# Designing a minibinder for bacterial large ribosomal subunit protein uL10

Target sequence: MIKSEKQAIIERLQERFQDSAAAICVEFRGVNVEKVTRFRRELQQSAGEYQVVKNTLAKRAIRATRFQALDPLLSGPTGIVFCPTDVAAAAKVVTKFVEDTNGAFAIKGGVVDGALFDAKGIQQVATLPPRQELLARLVAGLQSPISGLVGALQGVIREYVFTLQAVADQRANAAPSE

Starting binder: SMSEEELKMPLRVMALYLKIVIEALEDAIEIYEKMNKKPGISDKQVKKNKKLIKQYKKDRKRAKELLKEVS

Computed backbone of the complex, before any changes:
């Protein structure tokens, strides 16, 4: 691959990262071409775009960007799912494809709004309602306001934050403070 | 004992969900506010929309408060 071709690929990847709210990094081993084609089609319809990348070029494309945290994930046979806006919808499609391929396609993690997510975190994101689904419910006015959902989240969040604070306090008491 | 990153991952997922909820609420509020400004809309529909807008703004405020707690 000549130097000008490498630079063009890097610039194209940079543009895709710039246009994305999130990116999901995946690993593949001998995945059927027909299944990958179907996966690309499902992504295009709902949330994103899948591209196989050369790791050295992808590492250059993410340098000094909010996606720099992807760097340790760019090893081995690597693909990237670019998520322009709806990361939950994209994560759901990716997670289903991982199941459909019995592990020949695996999630390595991702970066969402500059924060690193591991594979389990991306799987949890896949369980979230997509933005378009929430918006459709709100605009239809056919469901109760989302206040019940926010209230349930408040309880779960506050309990978890309290638990993390207790763990942090326990660790501080077990080790000398400065 | 879990690493600090492992402990923070559920909070990152919850924060992302709250951001999604906030964005959907903002979009819905904007749509209903624009609808109320269109000529020909009935007074009955305007009042119905205003009730939804009021509730969605309350939900957005609460969701934003929660997002600060997990951040």
């Amino acid at each position: 691959m000549i130097k000008s071709e490498k630079q063009a690929i890097i610039e194209r990847l940079q543009e895709r990262f710039q246009d994305s709210a999130a990116a999901i990094c995946v690993e593949f081993r001998g995945v059927n071409v027909e299944k990958v084609t179907r996966f690309r089609r499902e992504l295009q319809q709902s949330a994103g775009e899948y591209q196989v990348v050369k790791n050295t070029l992808a590492k250059r494309a993410i340098r000094a960007t909010r996606f720099q945290a992807l760097d340790p994930l760019l090893s081995g046979p690597t693909g990237i799912v670019f998520c322009p806006t709806d990361v939950a919808a994209a994560a759901k499609v990716v997670t289903k494809f991982v199941e459909d391929t019995n592990g020949a396609f695996a999630i390595k993690g991702g970066v969402v709004d500059g924060a690193l997510f591991d594979a389990k975190g991306i799987q949890q994101v896949a369980t979230l309602p997509p933005r378009q689904e929430l918006l459709a419910r709100l605009v239809a006015g056919l469901q109760s306001p989302i206040s019940g959902l926010v209230g349930a989240l408040q309880g779960v969040i506050r309990e978890y934050v309290f638990t993390l604070q207790a763990v942090a306090d326990q660790r501080a008491n077990a080790a000398p403070s400065e | 004992s879990m690493s600090e990153e492992e402990l923070k991952m559920p909070l990152r997922v919850m924060a992302l969900y709250l951001k999604i909820v906030i964005e959907a609420l903002e979009d819905a509020i904007e749509i209903y506010e624009k609808m109320n400004k269109k000529p020909g809309i009935s007074d009955k529909q305007v009042k119905k929309n205003k009730k939804l807008i009021k509730q969605y703004k309350k939900d957005r405020k609460r969701a934003k408060e929660l997002l600060k707690e997990v951040s």

All structures and effects described here are computed predictions, with no measured binding behind them.

## Step 1: M14A/A24F

On the binder's first helix, M14 touches target V156 and I157, and A24 touches target L134. What happens when one shrinks and the other grows?

Prediction: Computed binding drops sharply, and no reliable complex emerges. Alanine may leave a hollow, or phenylalanine may crowd the target. The starting binder remains the best design so far.

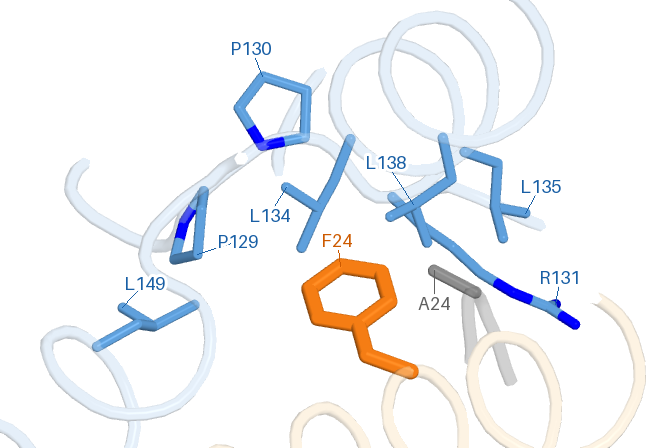
Binder A24F near target R131, L134 and L138, with the old side chain gray, the new one orange and target residues blue. Each close-up shows one of several predicted models, with close polar atoms joined by dashes; some don't hold up in repeat predictions, and the text doesn't count them.

## Step 2: M14L/D27M

Binder D27 forms a salt bridge with target R131 and touches L135. Can methionine replace it while leucine takes over M14's contact with target V156 and I157?

Prediction: The pair is predicted to be harmless, without a gain, and is not kept. L14 meets target I157 and Y160, while M27 lies against R131 and L135. Nonpolar contact may offset the lost salt bridge.

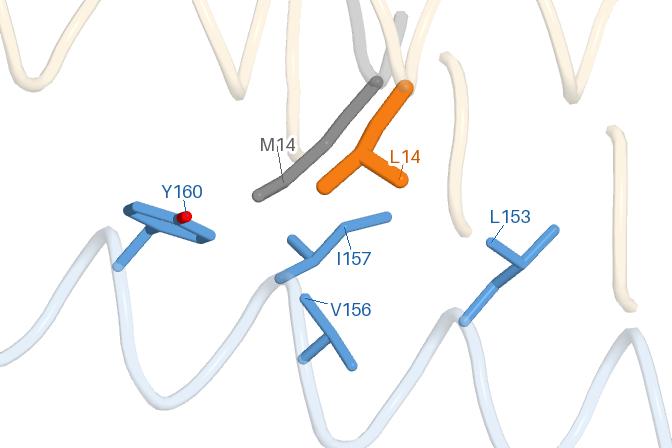
Binder M14L beside target V156, I157 and Y160.

## Step 3: L7I/V13H

Binder L7 touches target L164 and makes a backbone hydrogen bond to Y160, while V13 sits against target F117, Q124 and L128. How do isoleucine and histidine fare?

Prediction: This variant is a poorer predicted binder. I7 touches target Y160, T163 and L164, but H13 retains only Q124. Polar histidine probably suits that largely hydrophobic patch badly, though either change could contribute.

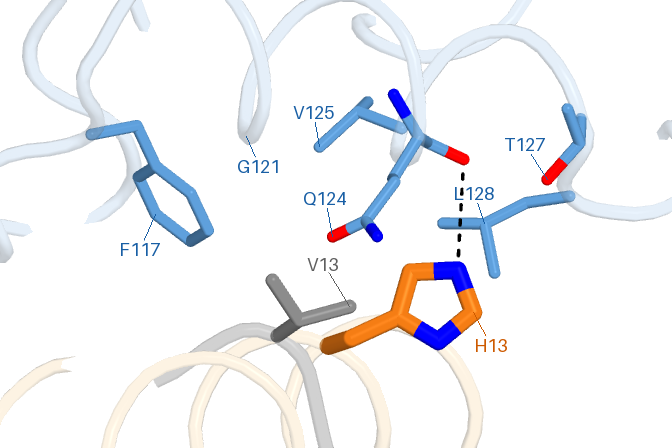
Binder V13H among target F117, Q124 and L128.

## Step 4: A28P/L66I

Binder A28 rests on target L138, and L66, on the second helix, touches target Q154. What do proline and isoleucine do here?

Prediction: Computed binding goes down, and the binder's placement becomes uncertain. Proline lacks the backbone NH that a helix uses for hydrogen bonding, making it the likelier cause.

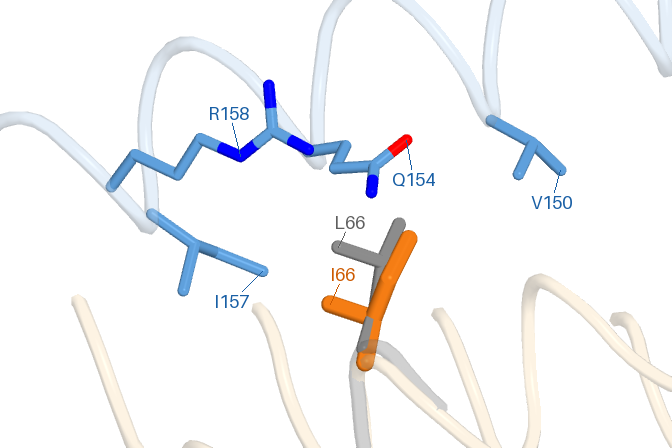
Binder L66I near target V150, Q154 and I157.

## Step 5: M14V/A28M

Binder M14 contacts target V156 and I157, and A28 contacts target L138. What if the first becomes shorter and the second longer?

Prediction: The design is predicted to bind worse, with no dependable arrangement on the target. Valine may lack the reach of methionine or leucine, or position 28 may have little spare room.

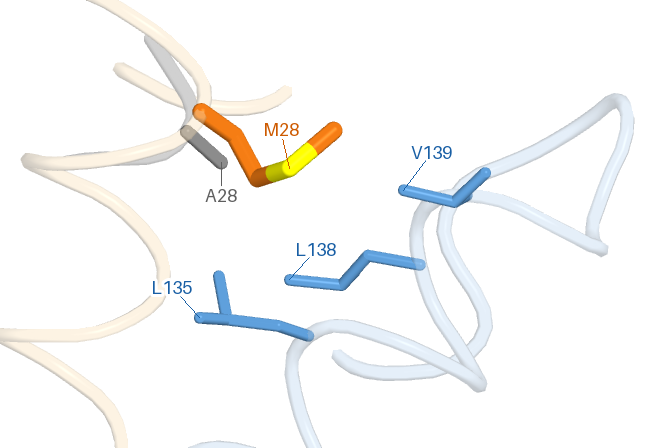
Binder A28M facing target L135, L138 and V139.

## Step 6: A24I/L66M

Binder A24 lies against target L134, and L66 against target Q154. How does the interface respond to isoleucine and methionine?

Prediction: The changes are predicted to be harmful, leaving the complex poorly defined. Both larger residues tried at 24 accompany losses, suggesting a tight space, although neither is tested alone.

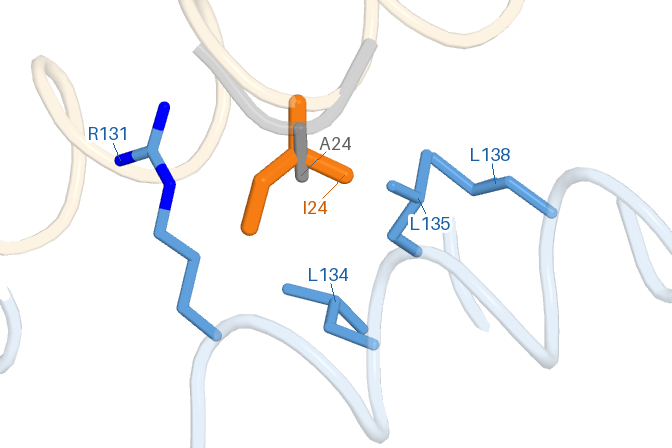
Binder A24I near target R131, L134 and L138.

## Step 7: R12Y/R62K

Binder R12 hydrogen-bonds to the backbone of target L116 and touches F117. Binder R62 touches target V150 and hydrogen-bonds to Q154. Can tyrosine and lysine stand in?

Prediction: This is a far poorer predicted binder, with no trustworthy docking. Lysine preserves the charge at 62, so suspicion falls on the rigid tyrosine, which may be unable to reproduce R12's backbone bond.

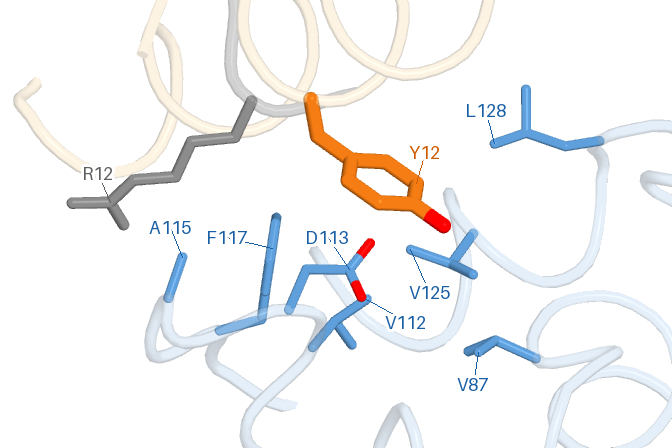
Binder R12Y near target V112, A115 and F117.

## Step 8: R12K/R62N

What if binder R12, bonded to target L116, becomes lysine, while R62, bonded to target Q154, becomes asparagine?

Prediction: Computed binding holds about level, so the starting binder stays. K12 preserves both the L116 bond and the F117 contact, while N62 only grazes target V150. The bond to Q154 appears dispensable.

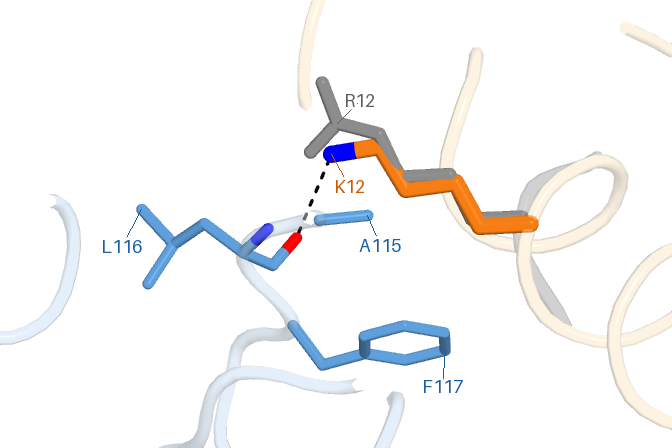
Binder R12K beside target A115, L116 and F117.

## Step 9: P10A/R62E

Binder P10, in the first helix, touches target Y160, and R62 meets target V150 and Q154. What follows from removing the proline and reversing the charge?

Prediction: Computed binding goes up, and this becomes the best design so far. A10 still touches target Y160, and E62 just brushes V150. Binder M2 gains contact with Y160 and E4 forms a salt bridge with target R171, while L7 loses its backbone bond. Alanine may steady the helix, but the two changes cannot be separated.

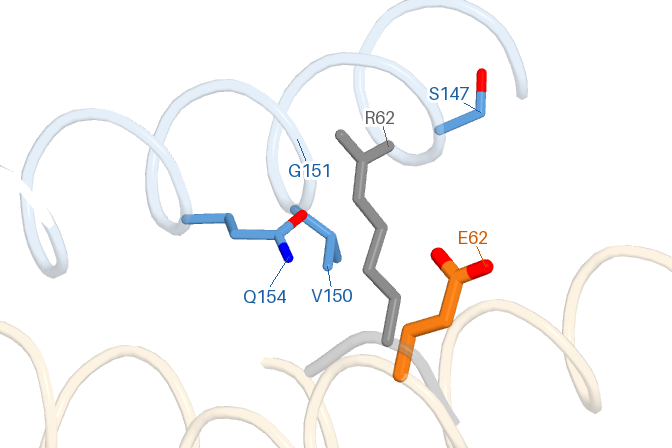
Binder R62E near target S147, V150 and Q154.

## Step 10: M9F/A28Q

Binder M9 lies across target F117, D118 and G121, and A28 meets target L138. What do phenylalanine and glutamine bring?

Prediction: The pair is predicted to be very harmful, and no convincing complex forms. Every replacement of A28 has accompanied a loss, which hints that alanine fits best. A stiff ring at 9 could also be responsible.

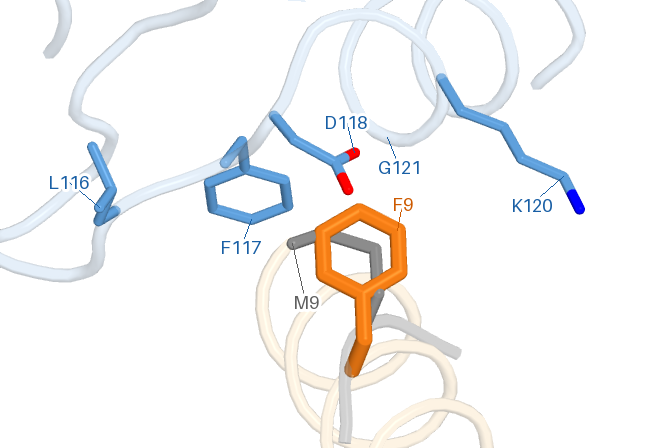
Binder M9F, laid onto the earlier design's pose, near target F117, D118 and G121.

## Step 11: Q55T/L66M

On the binder's second helix, Q55 skims target S147, and L66 now contacts target L153, Q154 and I157. Do threonine and methionine make a difference?

Prediction: Computed binding is essentially unchanged, and neither is retained. T55 remains marginal, and M66 touches target V150, L153 and Q154. This tolerance of methionine points toward A24I as the trouble in step 6.

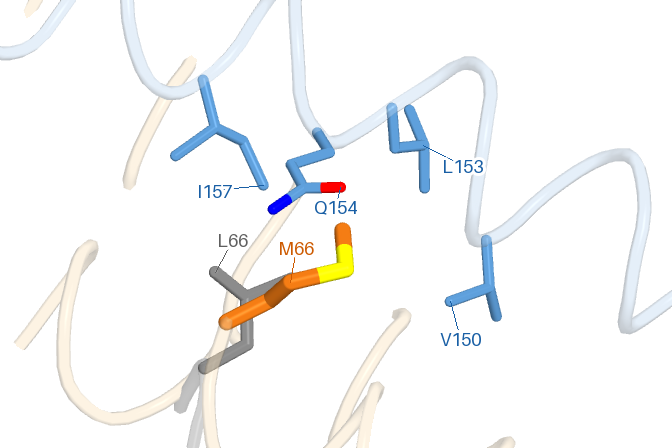
Binder L66M beside target V150, L153, Q154 and I157.

## Step 12: L7V/L25I

Binder L7 now touches target Y160, T163 and L164, while L25 touches target L138. What happens with side chains that branch closer to the backbone?

Prediction: The changes are predicted to be harmless, but are not adopted. V7 keeps target Y160 and L164, and I25 keeps L138, probably preserving enough hydrophobic contact. Binder E69 loses its salt bridge with target R158 at no evident cost.

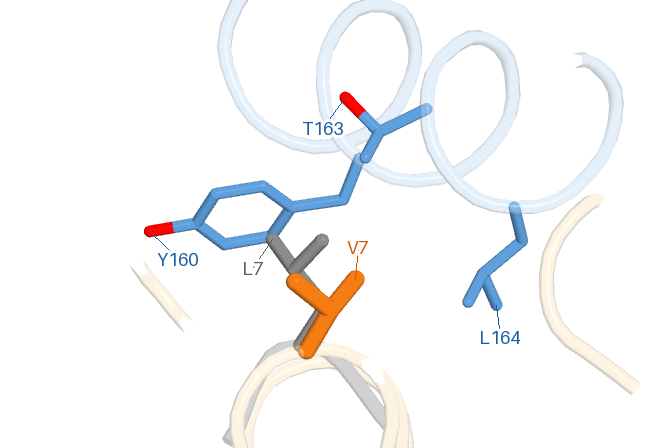
Binder L7V near target Y160, T163 and L164.

## Step 13: L7Y/Y32L

Binder L7 meets target Y160, T163 and L164. Binder Y32 touches target V139 and hydrogen-bonds to its backbone. What if leucine and tyrosine trade places?

Prediction: The variant is predicted to bind far better and becomes the best design so far. Y7 has the same neighbors as before, and L32 touches V139 without the hydrogen bond. A broader ring may cover target Y160 more fully, but the contacts neither explain the size of the gain nor assign it to one change.

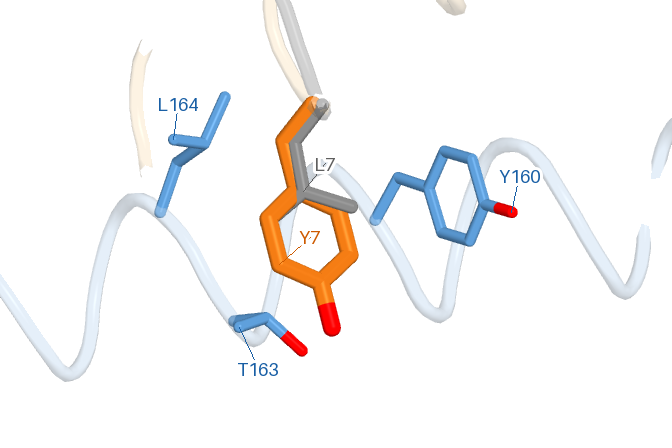
Binder L7Y beside target Y160, T163 and L164.

## Step 14: M14L/L18M

Binder M14 now contacts target L153, V156, I157 and Y160, whereas L18, one helical turn along, only brushes L153 and I157. What does exchanging them do?

Prediction: The exchange is predicted to be helpful and is carried forward. L14 sits against target A152, L153 and V156, and M18 reaches L149. Binder M2 gains a backbone hydrogen bond to target T163, while E4 loses its salt bridge. M14L brought no gain in step 2's pairing, so the benefit may come from M18 or from the two fitting together.

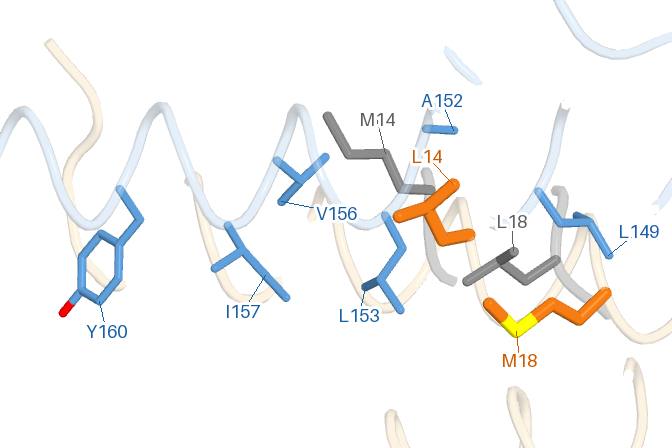
Binder M14L/L18M against target L149, A152, L153 and V156.

## Step 15: R12K/L16M

Binder R12 engages target L116 and F117, and L16 nestles among target V87, V112, F117, V125 and L128. Can lysine and methionine do the same work?

Prediction: Computed binding falls, so both changes are dropped. K12 keeps its contacts, but M16 retains only V87 and V125. Since R12K was tolerated in step 8, the likelier explanation is that branched leucine fills this pocket better.

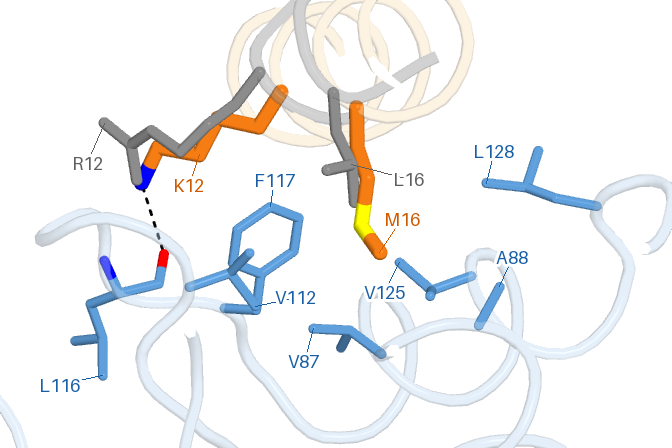
Binder R12K/L16M near target V87, V112, L116, F117 and V125.

## What the target wants from a binder

The best design overall comes from step 14 and carries L7Y/P10A/M14L/L18M/Y32L/R62E. It is a far better predicted binder than the start, with a confidently modelled interface.

Final binder: SMSEEEYKMALRVLALYMKIVIEALEDAIEILEKMNKKPGISDKQVKKNKKLIKQYKKDRKEAKELLKEVS

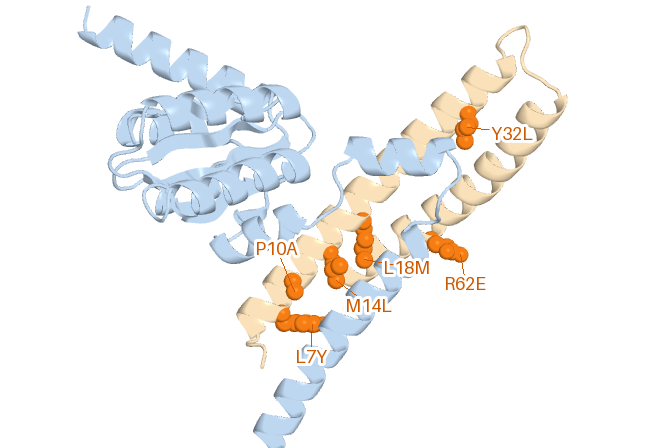
The final complex, with the target pale blue, the binder pale orange and side chains that differ from the start as orange spheres.

The predictions favor a largely hydrophobic face on the binder's first helix. Binder M9, V13 and L16 cover the region around target F117, while L14, Y17 and M18 follow the target helix bearing L149, L153 and V156. Aromatic Y7 and small A10 sit near target V156 and Y160. Alanines at 24 and 28 appear suited to the close approach to target L134 and L138.

Among polar contacts, the predictions favor a long, positive side chain at binder position 12, bonded to the backbone of target L116. The second helix seems more forgiving, and the binder's original hydrogen bonds from positions 32 and 62 appear unnecessary.

Changes to avoid include enlarging binder A24 or A28, proline at 28, alanine or valine at 14, aromatic rings at 9 or 12, histidine at 13 and methionine at 16. Each was tried alongside another change, so these cautions remain inferences.